# Substitutions in a minibinder against a Variovorax surface antigen domain

The binder covered a mixed surface on the surface antigen domain-containing protein of Variovorax sp., running from helical segments near the N-terminus across a longer helix to neighbouring β-strands. All structures and outcomes here were predicted by computation, and none was measured.

Target sequence: MRSTFFPLALAALLIGGQASAINLRFLKNTPASHFNDEDASLFQAALDKTLNDSASDAPVEWSNAKTGGKGTITPVKAYQAGGRKCRDVRIANSHSGLKAEGTYKFCQNANKRWSLTS

Starting binder, 72 residues: DDEDDEIAAAIRAARRIKRRLERRVDRIMRRVERRGGGEDSMTPDEREELMRLHQLIEYLEIFIVFNLYQLQ

A model of the two together, with the target as the first chain:
């Protein structure tokens, strides 16, 4: 951690310092970087369900009690682009005290495999 | 098959890009630390860039996890 100011401003820097430590920790570390194989499988099952269940607007949750990993995948948009079925989803994951969320765009190939396009 | 080869190549490319972004984060943080390392040592532009880099790194992590699963 940093400089001699850290202990003297503990109350103020704990508020700003926790935000700063969280920012520093999050800069290269993300929830997905901590997934073990089971976390990844649970996440993928939830993602597959969300992408393939075109009739549902319901969020799909996943969780791993062994690691504390969890997330929510929410349908956002369904459309066609370039002759392909496409879906936008919001992915919000948490793992190891880290949280991240974003919108991800998937399009389905002719062989029915999904590709992450952006 | 050819699609699996394309996916494997995409994973390798994503890992290379992620490493470059991580090195960029390291360079920015070293500059901040050289200025004393407190919160007022980080400029607003640096904070914005670090936030964008964090978002891109998570995107690449999700990209890698997803595409690794496709190869199983």
């Amino acid at each position: 951690m940093r400089s001699t100011f850290f202990p003297l401003a503990l109350a103020a820097l704990l508020i700003g310092g926790q935000a700063s430590a969280i920012n520093l920790r999050f800069l290269k570390n993300t929830p997905a970087s901590h997934f073990n194989d089971e976390d990844a499988s649970l996440f993928q099952a939830a993602l597959d369900k969300t992408l393939n269940d075109s009739a549902s607007d319901a969020p799909v949750e996943w969780s791993n009690a062994k690691t504390g990993g969890k997330g929510t995948i929410t349908p956002v948009k369904a459309y066609q682009a370039g002759g392909r079925k496409c879906r936008d989803v919001r992915i919000a994951n948490s793992h190891s005290g880290l949280k991240a969320e974003g919108t991800y765009k998937f399009c389905q190939n002719a062989n029915k495999r999904w590709s992450l396009t952006s | 098959d050819d699609e699996d080869d394309e996916i494997a190549a995409a994973i390798r490319a994503a890992r290379r890009i992620k490493r470059r972004l991580e090195r960029r984060v390291d360079r920015i943080m070293r500059r901040v630390e050289r200025r004393g390392g407190g919160e007022d040592s980080m400029t607003p532009d640096e904070r914005e860039e670090l936030m964008r880099l964090h978002q891109l790194i998570e995107y690449l992590e999700i990209f890698i996890v997803f595409n690794l699963y496709q190869l199983q």

The binder made contact through two helices. Each step altered the reference, meaning the best design up to that point. Residues belong to the binder unless assigned to the target.

## Step 1

The V25→L + F66→K variant was predicted to associate far less readily than the reference. L25 kept valine's contacts. In helix 2, F66 had lain against target L47, F106 and W114–L116; lysine retained only W114 and paired with target D48. A charge may have suited this largely hydrophobic patch poorly.

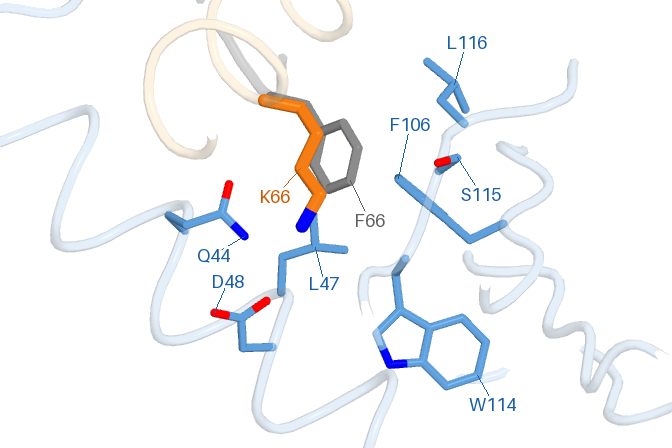
F66→K beside target L47, D48 and W114, with the old side chain gray, the new one orange and target residues blue. These views use one predicted model apiece and draw its polar contacts as dashes; some don't hold up in repeat predictions, and the text doesn't count them.

## Step 2

For E39→R + E61→Q + Y69→M, binding probably persisted about unchanged. Loop position 39 made no lasting contact, Q61 still touched target A32 and S33, and M69 still touched target Q44. The starting reference was kept.

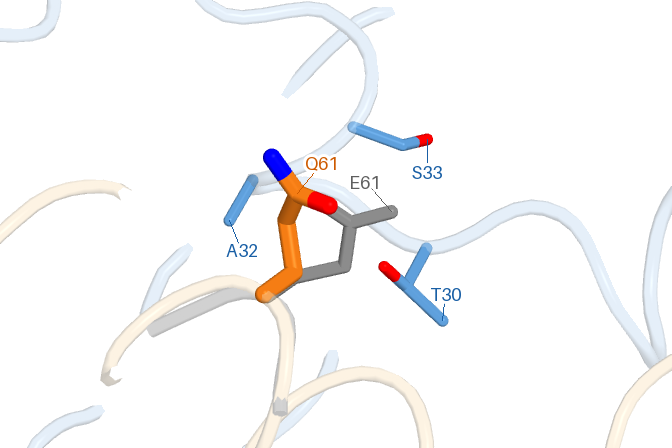
E61→Q near target T30, A32 and S33.

## Step 3

With V25→I + E58→H, predicted recognition was poorer. I25 preserved the contacts with target L27 and K28. Histidine, in helix 2, exchanged a hydrogen bond to target T30 for one to Y104, and both it and I62 left target A32, which may have contributed.

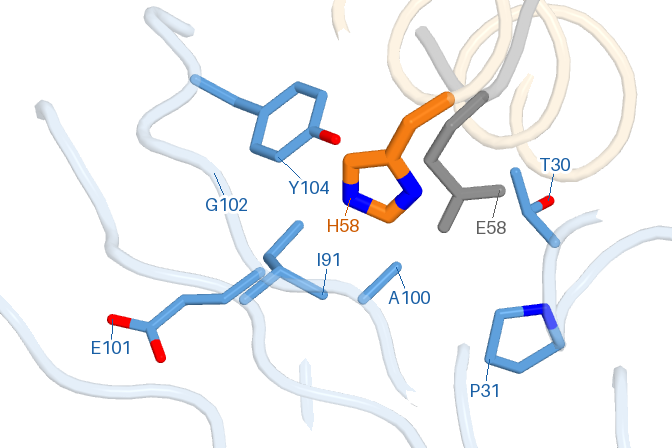
E58→H among target T30, A100, E101 and Y104.

## Step 4

The I7→F + G37→I + F66→Y variant was expected to associate much less readily. F7 still met target R113, and I37 made no stable contact. Y66 hydrogen-bonded to the target W114 backbone but lost S115 and L116, while helix 1 slipped off target L27. No single cause could be assigned.

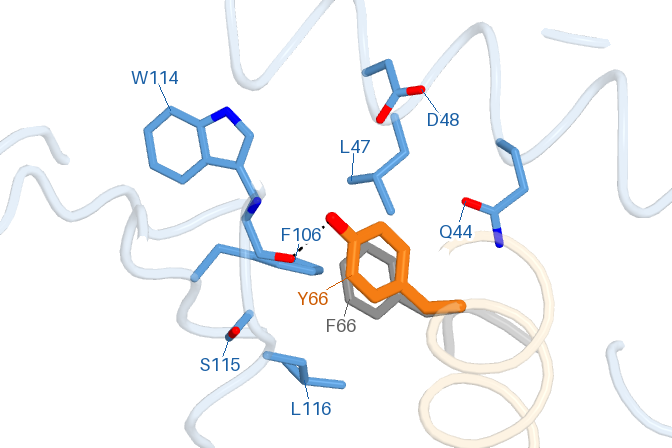
F66→Y near target L47, F106 and W114.

## Step 5

For E58→Y + E61→D, binding probably improved, and this became the reference. Glutamate 58 had touched target T30, A32 and A100. Tyrosine reached further, packing against target Y104 and hydrogen-bonding to the N93 side chain and the backbone of I91, N93 and A100. The shorter D61 took over the hydrogen bond to target T30. The pair apparently tied the target's helical and strand regions together.

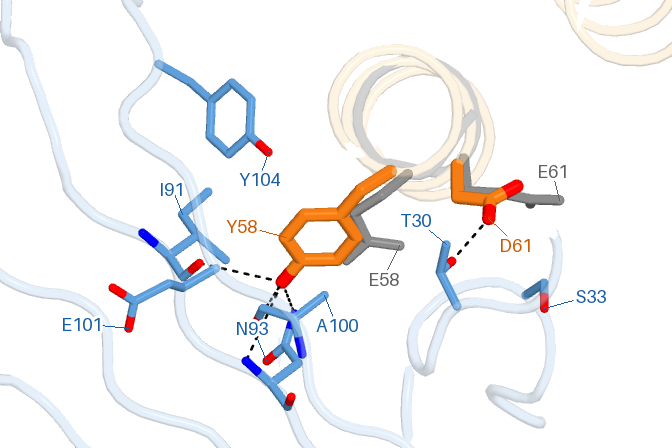
E58→Y + E61→D with target T30, S33, N93 and Y104.

## Step 6

With Y58→E + F66→P, predicted recognition was far poorer, and no reliable binding arrangement emerged. Both aromatic side chains were gone, and proline, lacking a backbone NH, may also have distorted helix 2.

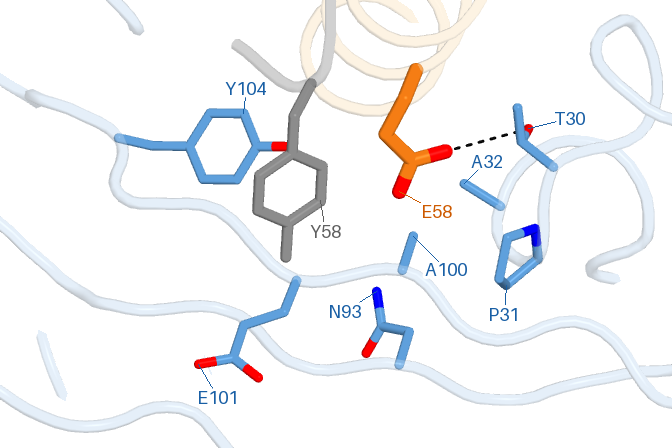
Y58→E near target T30, N93 and Y104.

## Step 7

The V32→L + Y58→F + D61→T variant was predicted to associate far less readily and could not be placed with confidence. V32 had made no lasting contact. Removing the Y58 hydroxyl and D61 carboxylate plausibly broke their hydrogen bonds to the target, although neither loss was tested alone.

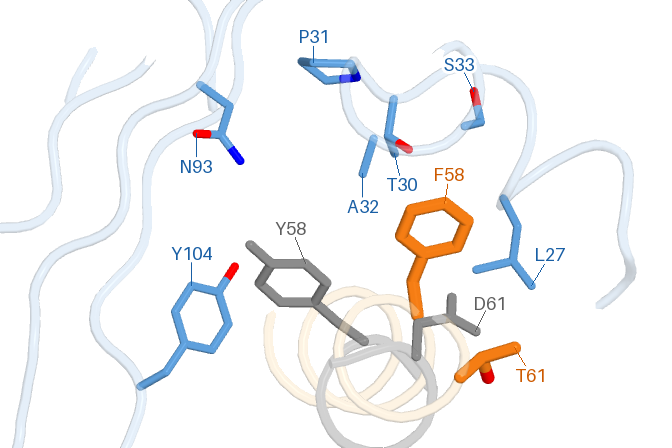
Y58→F + D61→T near target T30, S33 and N93.

## Step 8

For E3→W + I62→F + F66→V, binding probably deteriorated sharply, again without a dependable complex. Tryptophan could not replace the salt bridge to target R113, phenylalanine may have crowded target F43 and I91, and β-branched valine may have fitted position 66 poorly.

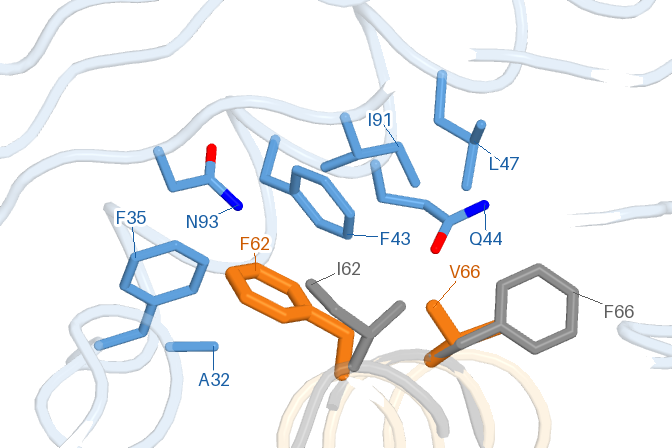
I62→F + F66→V, laid onto the earlier design's pose, near target F43, L47 and I91.

## Step 9

With D26→P + I57→E + V65→R, predicted recognition was much poorer, and the binder shifted. Proline in helix 1 forfeited the salt bridge to target K28, and position 57 moved from target K28 to T30. Arginine traded valine's packing against target F35 and F43 for backbone hydrogen bonds to target A32 and F35, perhaps a poor exchange beside aromatic rings.

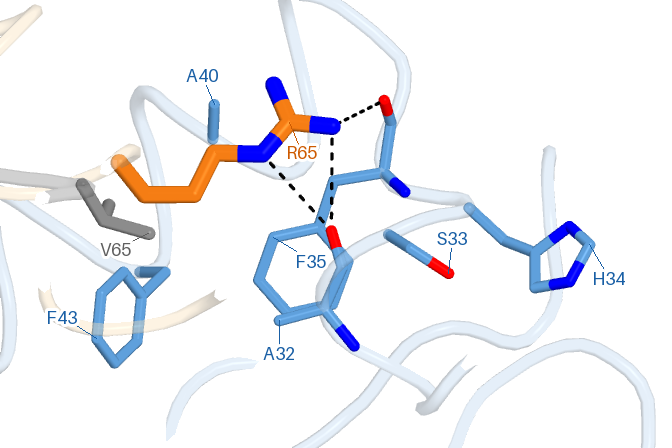
V65→R near target A32, F35 and F43.

## Step 10

The E22→Q + I62→L + V65→I variant was expected to associate more readily and became the reference. Q22, in helix 1, added a hydrogen bond to the target K28 backbone. L62 extended its packing from target F43 and I91 to Y104, and I65 added target A32 to F35 and F43. These modest changes apparently improved the fit, though their shares were unresolved.

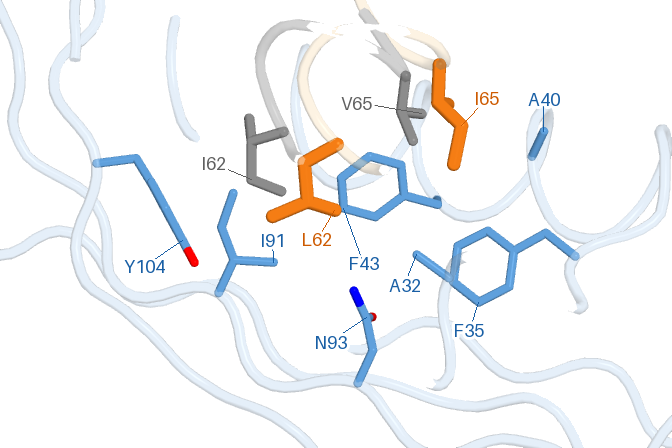
I62→L + V65→I among target A32, F35, F43, I91 and Y104.

## Step 11

For V25→I + F66→N, binding probably stayed about the same, so the reference stood. I25 kept valine's contacts. Asparagine gave up the ring's packing but hydrogen-bonded to target Q44 and the W114 backbone, which Q70 also engaged. Neutral polar contacts could apparently compensate here.

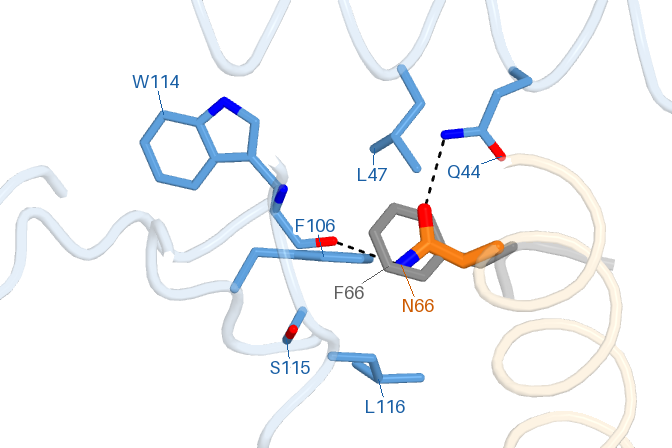
F66→N near target Q44 and W114.

## Step 12

With V25→I + F66→N + Y69→H, predicted recognition roughly equalled that of the reference, which was retained. Only H69 distinguished this variant from the previous one. Like tyrosine, it touched target Q44 and hydrogen-bonded to D48, suggesting that either polar ring served.

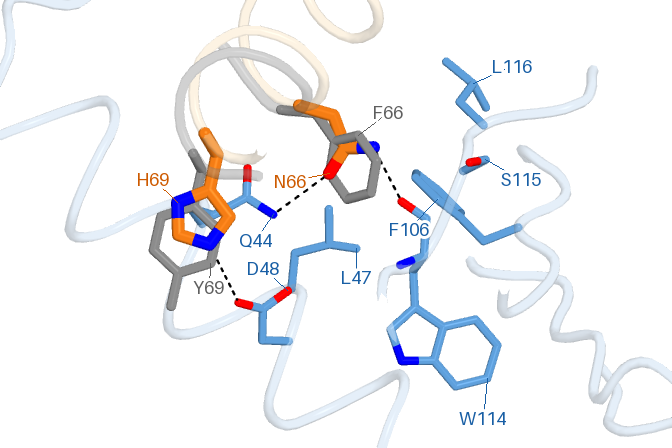
F66→N + Y69→H near target Q44, D48 and W114.

## Step 13

The K18→Y + L50→E + Y59→H variant was predicted to associate far less readily, and its placement was uncertain. K18 had only grazed target S33. L50 had rested on target L27, and Y59 on target Y104, L116 and S118, so a charge and a smaller ring may have weakened both patches.

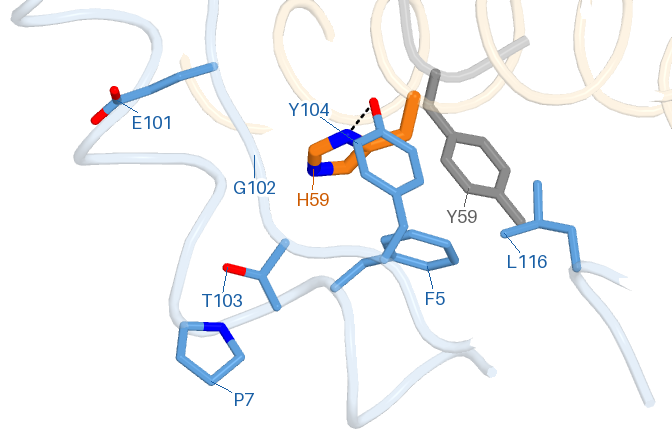
Y59→H near target Y104 and L116.

## Step 14

For M29→I + Y69→H, binding probably changed little, and the reference remained. I29 packed against target L24 and R25, where methionine had only brushed L24. H69 kept target Q44 but lacked the hydrogen bond to D48, and E3 lost its bond to target N111. The changes may have offset one another.

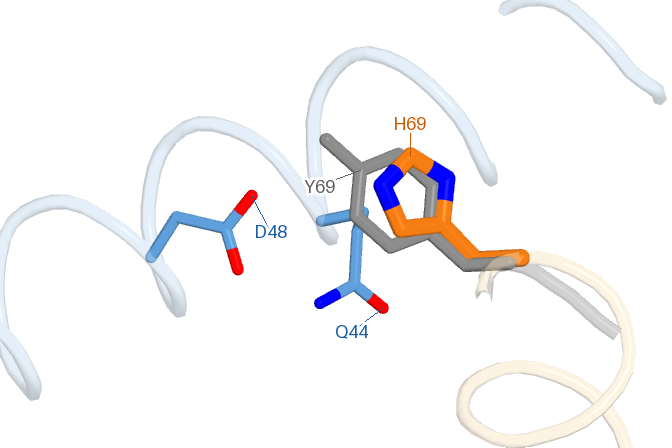
Y69→H beside target Q44 and D48.

## Step 15

With A14→F + H54→V, predicted recognition was far poorer. Position 14 made no stable contact before or after. In helix 2, valine still touched target L27 but lost histidine's hydrogen bond to that residue's backbone and its packing against target T30. This was the likelier cause, though F14 could have disturbed the binder itself.

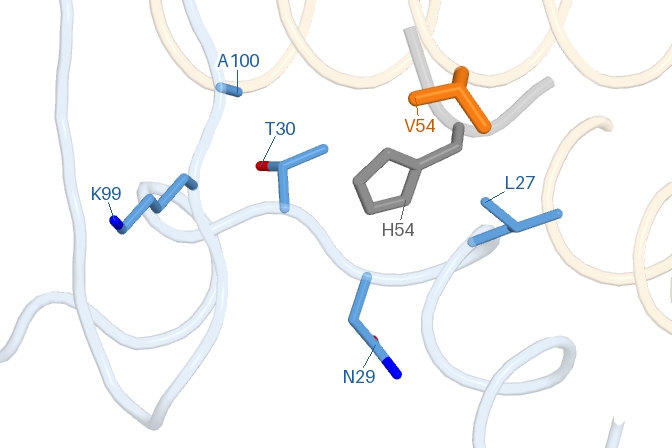
H54→V near target L27 and T30.

## Step 16

The V25→I + R30→D + R34→A variant was expected to associate more readily and became the reference. I25 kept the same partners, and position 34 remained out of contact. Unlike the arginine it replaced, D30 formed a salt bridge with target R25, as D26 now did too. The G37 backbone also bonded to that of target I22. Removing positive charge from helix 1 plausibly let it approach the target arginine.

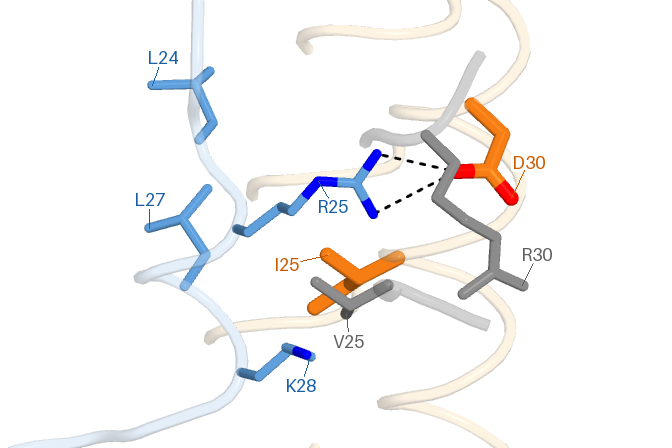
V25→I + R30→D near target R25, L27 and K28.

## Step 17

For Q22→E + Y58→E, binding probably deteriorated. E22 lost the hydrogen bond to the target K28 backbone. E58 retained target T30 and A100 but lost Y104 and all of tyrosine's hydrogen bonds, while H54 and I57 left target T30. Both substitutions reversed parts of earlier favorable steps.

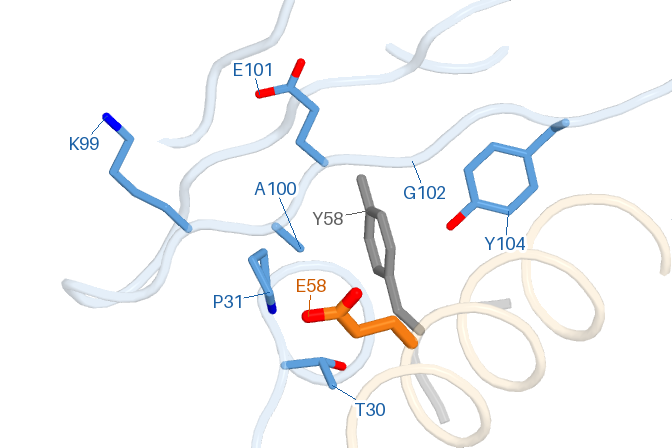
Y58→E near target T30, A100 and Y104.

## Step 18

With D30→I + I57→A + D61→S, predicted recognition was much poorer. The salt bridges from positions 30 and 26 to target R25 vanished. A57 scarcely reached target T30, and S61 lost aspartate's hydrogen bonds to target T30 and S33. The smaller side chains probably left this segment poorly held.

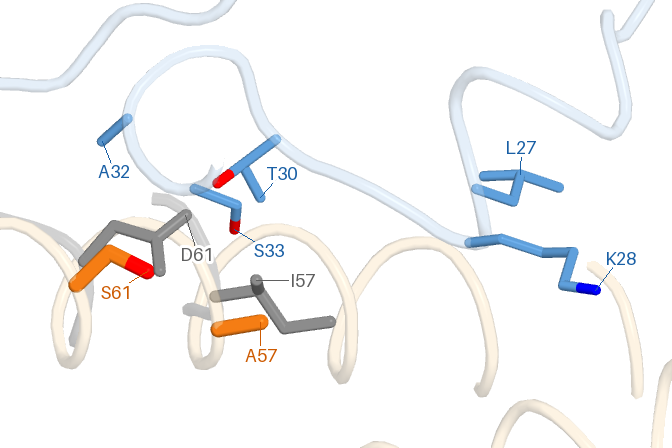
I57→A + D61→S near target K28, T30 and S33.

## The resulting design

The best design overall came from step 16 and carried E22→Q + V25→I + R30→D + R34→A + E58→Y + E61→D + I62→L + V65→I. It was predicted to bind far better than the starting binder, with a confidently modelled interface.

Final sequence: DDEDDEIAAAIRAARRIKRRLQRRIDRIMDRVEARGGGEDSMTPDEREELMRLHQLIYYLDLFIIFNLYQLQ

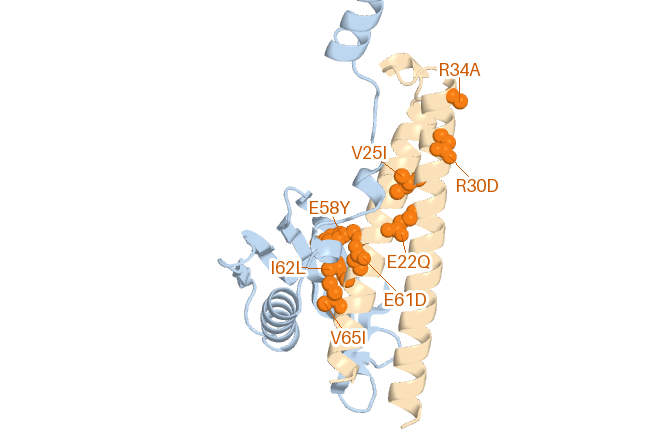
The final complex, with the target pale blue, the binder pale orange and side chains that differ from the start as orange spheres.

## What the predictions favored

Because substitutions came in groups, these preferences were inferences. At the centre, the predictions favored tyrosine at 58, reaching the target's strands, and aspartate at 61, bonding to target T30 and S33. H54 and I57 supported this region. Medium aliphatic side chains, L62 and I65, suited the surface around target F43, with Y59 covering target Y104 and L116.

On helix 1, the predictions favored acidic residues at 26 and 30 facing target R25 and K28, glutamine at 22, and valine or isoleucine at 25. Position 66 accepted phenylalanine or hydrogen-bonding asparagine, and 69 accepted tyrosine, histidine or methionine.

The changes to avoid were those found in poorer predicted binders: proline within either helix, new charges at 50, 57, 65 or 66, tyrosine or valine at 66, phenylalanine at 62, and loss of the hydrogen-bonding groups of H54, Y58 or D61.